Nanobody design against Clostridium stage V sporulation protein G

The target was stage V sporulation protein G from Clostridium. The site considered here comprised several strands and their adjoining loops, with a mixture of hydrophobic, polar and charged side chains.

Target sequence: MEITNIKIIKNESILKNTNLKGFAAITIDGEFVVNGIRIIEGKRGIFLDFPSRKNKVGRYINVAFPISNEARKKIEDAVMKVYNDKKE

The binder was a 119-residue nanobody, initially without a reliable pose on the target.

Starting sequence: QLQLVESGGGLVQPGGSLRLSCEASGFTFDNNMNYWYRQAPGKQRELVAFIASGDITLYADSVKGRFTISRDNAKNTVYLQMNSLRPEDTAIYYCVTWIPGPRGSDDYWGKGTPVTVSS

This is the structural model for those sequences.
């Protein structure tokens, strides 16, 4: 699995005093896009919240997410590299 | 061919309201990231509002509480409702969408719709 593109929208000029720091979309193997990834600052650092949808009973269900620690770390490392380098 | 066409701009008095529309052709807005930028004369472009999948929206501090971004997928249109307009909101407003591709992607920009807020 290769992360072949990363699009980030930073929230520095929009919501300075919120834990939501931006959004990411990733392209996997040049063929598959995961859109709507939230970049969130928690108490132990920045983490990714993968896309979710509200079901009929009002609960959020993730619709695209890594199922292994290796995949999660690969995605997180790739996104955070671009996030830390990206200016608005 | 991909196109974004903004409409709804114009001249309005301070305190007034405008609703900008952005209609897409050649693609659908559905799960894309969509946003509004504005550029006042002699200033840099600034992000005004952003909408992502679900109900998630972000706003610049300068417009929060006054502007609302929304999307109507059935009409393939993104809206910016602008209330309580101020002279400093005077700018050209651009509709922008992100279109993913195999090796990368570009933001696609509309031609812009001018908004003037003055007495």
């Amino acid at each position: 699995m290769e992360i072949t593109n990363i699009k980030i929208i930073k929230n520095e000029s929009i919501l300075k005093n919120t834990n939501l720091k931006g959004f990411a979309a990733i392209t996997i193997d040049g063929e598959f896009v995961v859109n709507g990834i939230r970049i969130i600052e928690g108490k132990r650092g920045i983490f990714l919240d993968f896309p979710s949808r509200k079901n009929k009973v009002g609960r959020y269900i993730n619709v695209a997410f890594p199922i292994s620690n290796e995949a999660r770390k690969k995605i997180e490392d790739a996104v955070m590299k671009v996030y830390n380098d990206k200016k608005e | 061919q991909l196109q974004l066409v903004e409409s709804g701009g114009g001249l309005v008095q301070p305190g007034g309201s405008l609703r900008l529309s952005c209609e897409a052709s050649g693609f659908t807005f559905d799960n894309n990231m969509n946003y509004w930028y504005r550029q006042a004369p002699g200033k840099q472009r600034e992000l005004v509002a952003f909408i992502a999948s679900g109900d998630i929206t972000l706003y610049a501090d300068s417009v929060k509480g006054r502007f609302t971004i929304s999307r109507d997928n059935a009409k393939n249109t993104v809206y910016l409702q602008m209330n309580s307009l101020r002279p400093e909101d005077t700018a050209i407003y651009y509709c922008v969408t992100w279109i993913p591709g195999p090796r990368g992607s570009d933001d696609y920009w509309g031609k812009g719709t001018p908004v003037t807020v003055s007495s």

All structures and binding changes described here were computational predictions, not experimental observations. Each mutant was made from, and compared with, the best design so far, called the reference. Replacements were always in the binder, and numbering was sequential along each chain rather than by an antibody scheme.

1. N32S+W98Q+P100F ranked lower than the starting design. It shortened a polar side chain in CDR1, removed an aromatic ring from one CDR3 position and added one at another. Neither design could be placed reliably on the target, so contacts offered no explanation.

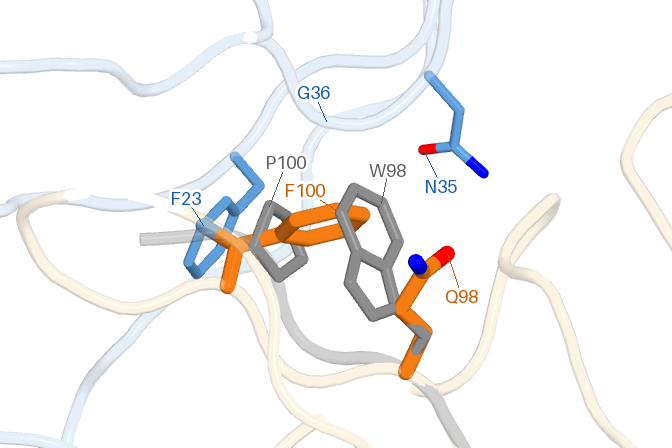
W98Q and P100F near target F23, N35 and G36, with the old binder laid onto the new pose, old side chains gray, new ones orange and target residues blue. In every panel, a dashed line is a polar contact in that particular model; a bond that most other predictions lack is treated as absent in the text.

2. Y59I+W98Y+S105L was a poorer predicted binder than the start. Aliphatic side chains entered CDR2 and CDR3, and the ring at 98 became smaller, but no convincing binding mode emerged.

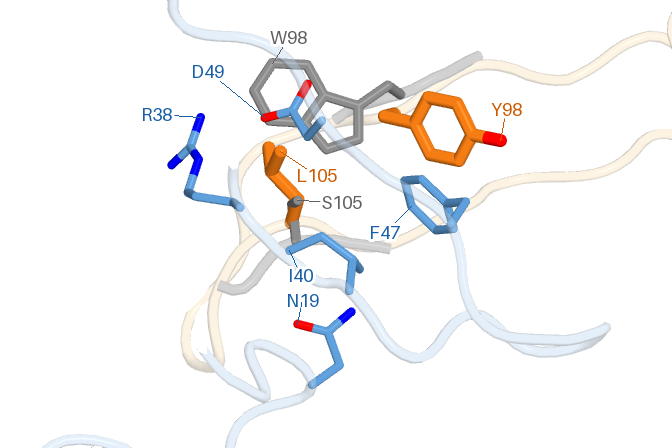
W98Y and S105L with target N19, R38, I40, F47 and D49, the old binder laid onto the new pose.

3. With F50K+Y59D, predicted binding was reduced. Both replacements exchanged a CDR2 aromatic for a charge. That may have removed useful packing surface, although the pose remained too uncertain to tell.

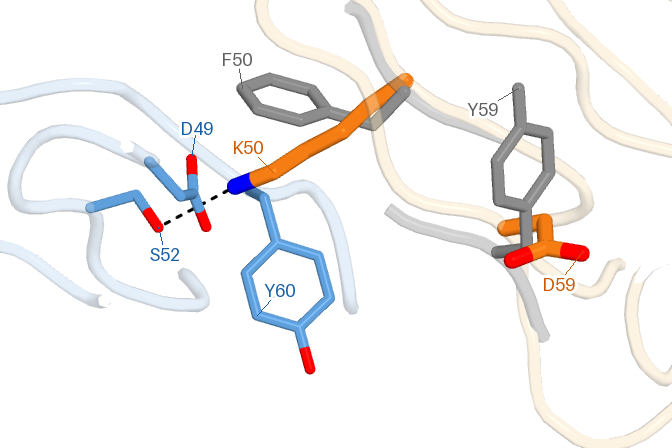
F50K and Y59D with target D49, S52 and Y60, the old binder laid onto the new pose.

4. Y35A+G104Y was inferior by the score. CDR1 lost a tyrosine, while CDR3 gained one in place of a flexible glycine. The placement was still unresolved, and neither change could be singled out.

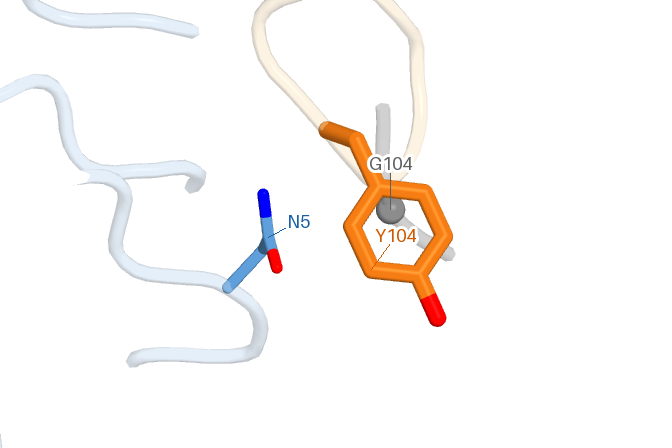
G104Y shown with target N5.

5. N32Y+P100Y+R103H was expected to reduce affinity. Aromatic side chains are common in antibody interfaces, but adding them at these CDR1 and CDR3 positions produced no dependable pose.

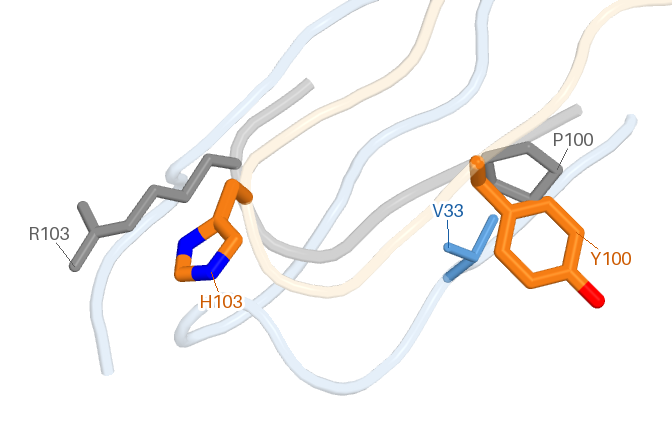
P100Y and R103H shown with target V33.

6. L58W+W98Y ranked lower, leaving the starting design as the reference. The side chain at 58 in CDR2 grew and that at 98 in CDR3 shrank, again without a trustworthy interface to interpret.

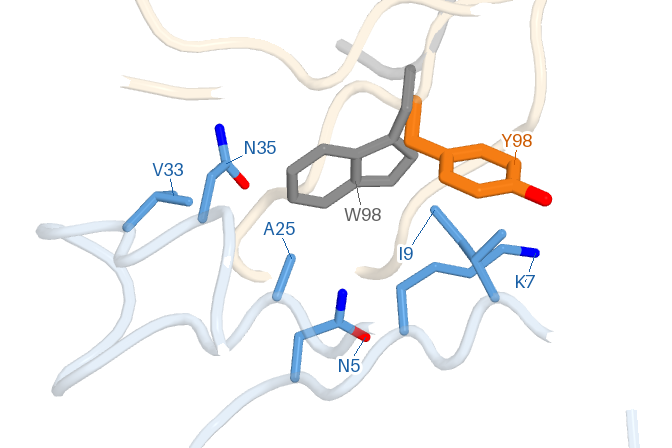
W98Y among target N5, K7, I9, A25, V33 and N35.

7. A52F+I56H was a far better predicted binder and became the reference. The nanobody now had a well-defined pose, with F52 against target N35 and G36, and H56 against target F23, G36 and R38. Glycine leaves the backbone accessible to a flat ring, so these CDR2 replacements plausibly supplied a close fit around target G36 that alanine and branched isoleucine could not. They arrived together, and their shares of the gain were unknown.

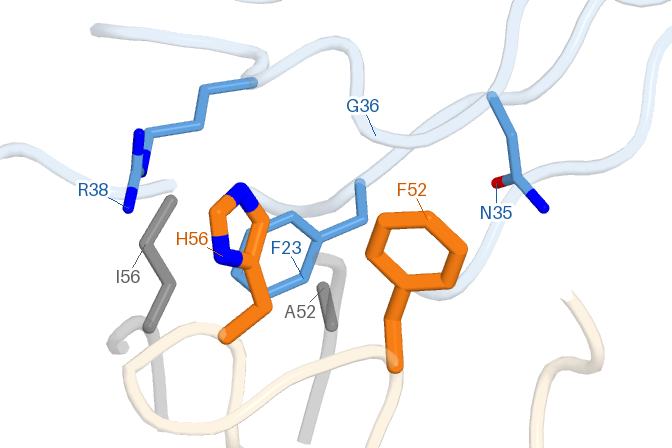
A52F and I56H with target F23, N35, G36 and R38.

8. H56V+W98T+D107Q greatly reduced predicted binding, and the pose became uncertain again. In the reference, H56 had covered target F23, G36 and R38, W98 had lain against target K7 and A25, and D107 had formed a salt bridge with that same lysine. Exchanging the rings for small branched side chains while neutralizing the acid probably undermined both the CDR2 and CDR3 footholds.

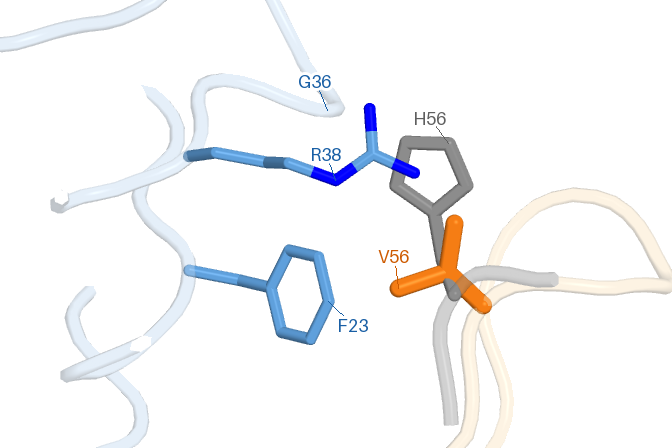
H56V with target F23, G36 and R38, the mutant laid onto the earlier design's pose.

9. Y35I+D55L+P100T ranked far lower and could not be positioned with confidence. Previously, Y35 had hydrogen-bonded to target K7 and touched target I9, D55 had made a salt bridge with target R38, and P100 had rested on target V33. Isoleucine and leucine side chains cannot make those polar interactions, and threonine lacks proline's backbone constraint. Any of these losses could have contributed.

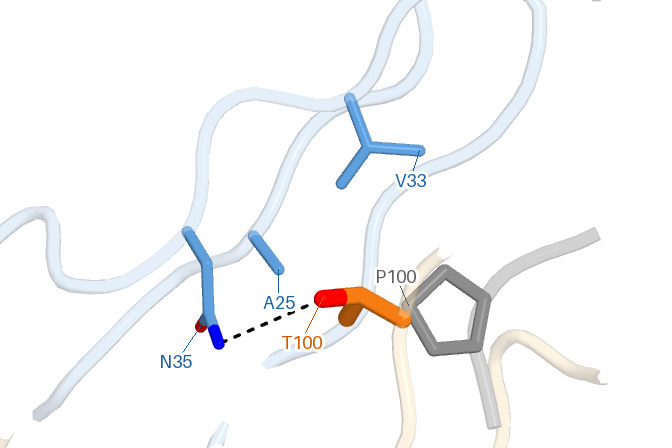
P100T near target A25, V33 and N35.

10. F50W was inferior to the reference by the score. The tryptophan contacted target I9 and F23, just as phenylalanine had. Elsewhere, W98 gained contact with target V33 and S105 a hydrogen bond to target N5, so the contacts alone did not explain the decline. The larger indole may have fitted less comfortably against this hydrophobic patch.

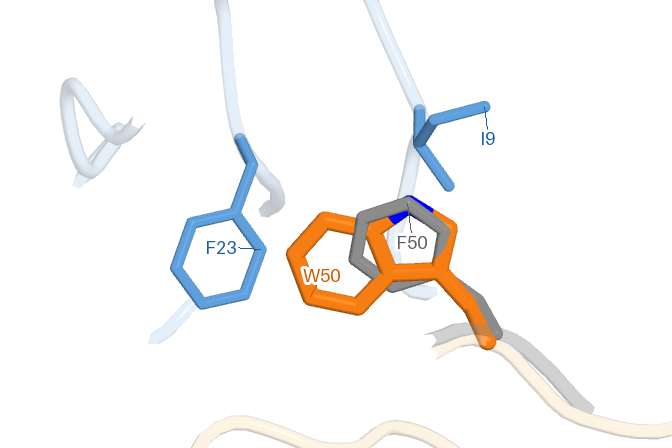
F50W beside target I9 and F23.

11. L58D+S105Y was expected to reduce affinity sharply, and no reliable pose remained. L58 had nestled against target I9, N11 and F23, whereas S105 had only grazed target N5. Burying a carboxylate beside isoleucine and phenylalanine is costly, which made L58D the likelier cause, although the bulk of Y105 could also have interfered.

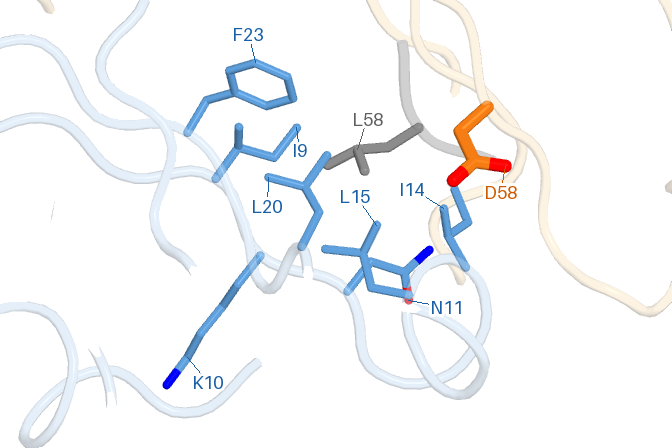
L58D with target I9, K10, N11, I14, L15, L20 and F23.

12. Y35Q+T57I+P102R improved predicted binding, and all three replacements passed into the reference. Q35 kept the contact with target I9 but lost the tyrosine's hydrogen bond to target K7. I57, like threonine, only brushed target F23. Where P102 had scarcely reached target G30, R102 lay against it and formed a salt bridge with target E31. W98 also gained contact with target V33, while D55 lost its salt bridge to target R38. The new charge pair was a plausible source of the gain, but it was not tested alone.

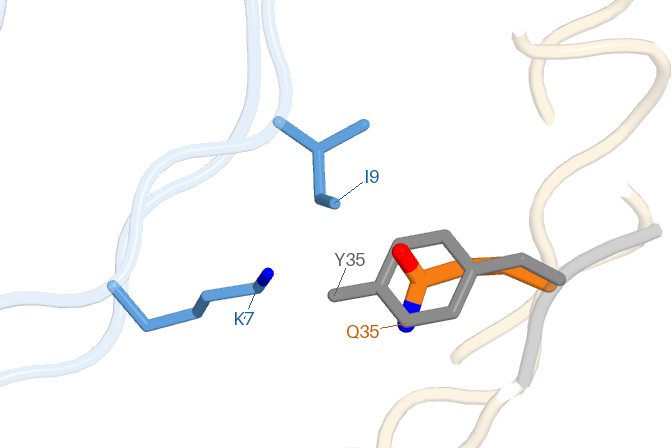
Y35Q beside target K7 and I9.

13. R103Q left predicted binding essentially unchanged and was not kept. The arginine had made only glancing contact with target T4, and the glutamine found no consistent partner. This side chain apparently contributed little to the interface.

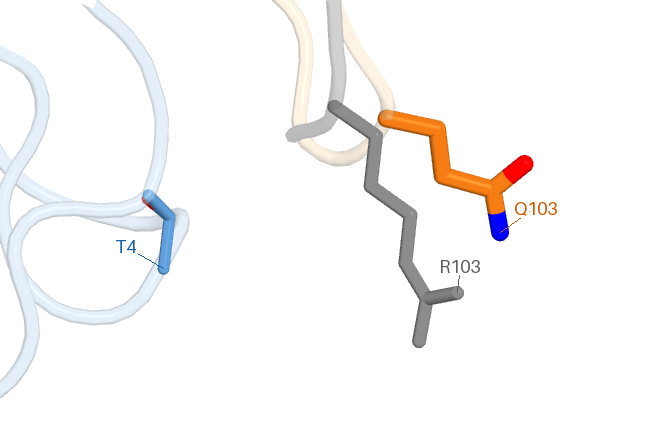
R103Q shown with target T4.

14. M33W was expected to enhance affinity greatly and became the reference. Methionine had contacted target A24 and N35; tryptophan spread across target K7, I8, I9, A24 and A25 and hydrogen-bonded to target N35. The small alanines probably left room for a broad, rigid ring that could span the strands and still offer a hydrogen-bond donor. In addition, L47 and L58 gained packing against target I9 and the S105 backbone bonded to target N5, although W98 lost contact with target V33. Here the gain belonged to a single replacement, which seemed to help seat its neighbors as well.

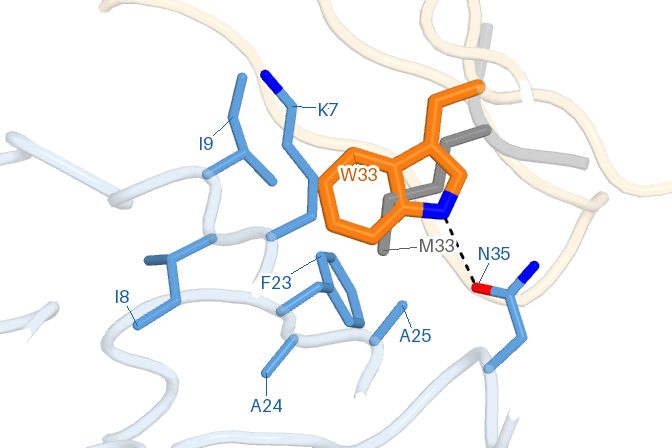
M33W among target K7, I8, I9, F23, A24, A25 and N35.

15. Y59W+D107F was a poorer predicted binder. Position 59 stayed at the fringe, hardly reaching target N11 with either ring. F107 packed against target I9 but gave up the aspartate's salt bridge to target K7. Also lost were L47's contact with target I9 and the hydrogen bonds from K64 to target S13 and from the G104 backbone to target N5. The added hydrophobic contact apparently did not compensate.

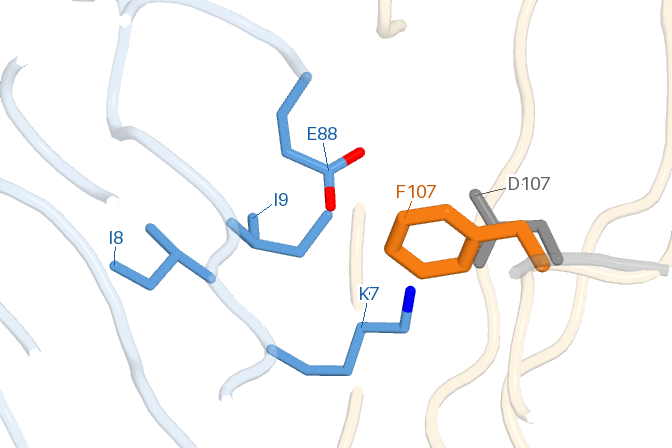
D107F with target K7, I8, I9 and E88.

16. W33M+P100N ranked far below the reference. The restored methionine touched only target F23 and A24, and N100 skimmed target T27 and V33, the latter having been proline's packing partner. The L47 and L58 contacts with target I9 and the S105 backbone bond to target N5 disappeared, while W98 regained target V33. This largely reversed the changes in mutant 14, suggesting that losing tryptophan explained much of the fall; the effect of P100N could not be separated.

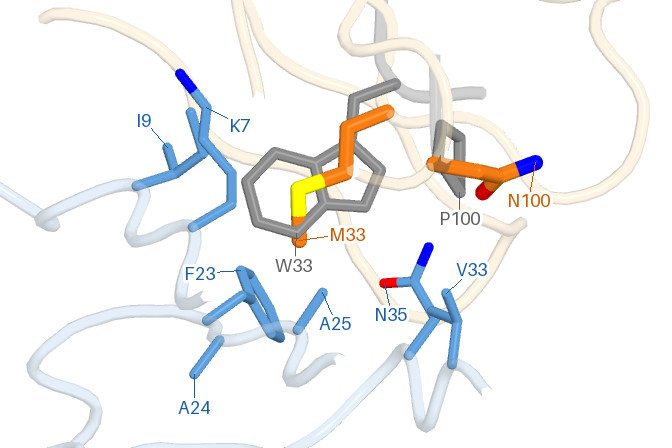
W33M and P100N with target K7, I9, F23, A24, A25, V33 and N35.

17. For P100A+G104S, predicted binding was reduced. A100 lost proline's packing against target V33 and only grazed target N35. S104 failed to keep glycine's backbone hydrogen bond to target N5, and neighboring S105 lost its own. Proline restricts a backbone and glycine permits unusual turns, so the original pair may have shaped CDR3 to lie along the target strand.

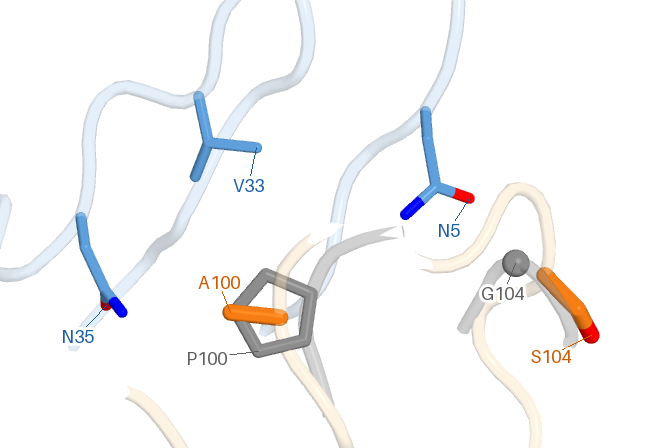
P100A and G104S near target N5, V33 and N35.

18. H56D+P100V+G104R was far inferior by the score. D56 still touched target F23 and made a salt bridge with target R38, but lost histidine's packing and hydrogen bond at target G36. V100 retained contact with target V33, whereas R104 had no stable partner. Backbone hydrogen bonds vanished from positions 104 and 105 to target N5 and from D55 to target R38, and L58 shifted from target I9 to L20. The new charge pair was probably outweighed by a poorer fit of both loops.

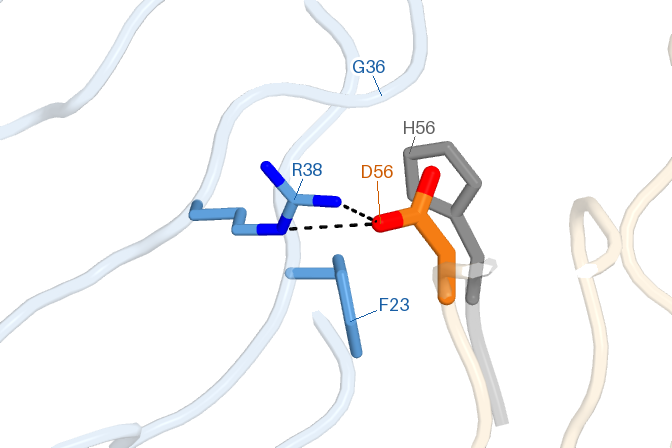
H56D beside target F23, G36 and R38.

The best design overall was mutant 14, which carried M33W+Y35Q+A52F+I56H+T57I+P102R. It ranked far higher than the start and had a confidently predicted interface.

Final sequence: QLQLVESGGGLVQPGGSLRLSCEASGFTFDNNWNQWYRQAPGKQRELVAFIFSGDHILYADSVKGRFTISRDNAKNTVYLQMNSLRPEDTAIYYCVTWIPGRRGSDDYWGKGTPVTVSS

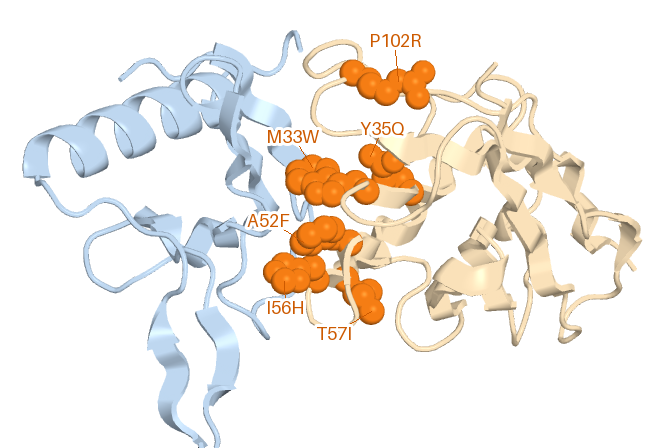
The final complex, with the target pale blue, the binder pale orange and side chains that differ from the start as orange spheres.

Against this target, the predictions favored well-fitted rings over the strands. The clearest case was tryptophan at binder position 33, covering target K7 to I9, A24 and A25 while bonding to target N35. F52 and H56 were favored as a pair around target G36, with histidine also bonding to its backbone. Target I9 and F23 formed a hydrophobic patch met by binder F50 and L58, with framework L47 joining in at the isoleucine, and binder W98 covered target K7 and A25.

Around this core, the predictions favored an acid at binder position 107 facing target K7, and a CDR3 that kept P100 on target V33 and the G104 and S105 backbone bonded to target N5. Binder N31 and D55 added backbone bonds to target N35 and R38 respectively, and framework D61 and K64 engaged the target loop at S13. Q35, I57 and R102 helped as a group, but none was among the final design's main contacts.

The predictions argued against methionine at binder position 33 and a larger ring at 50. Less certainly, because the replacements came in combinations, they disfavored an acid at 56 or 58, small branched residues at 56 and 98, removal of the charge at 107, and loss of the proline at 100 or the glycine at 104.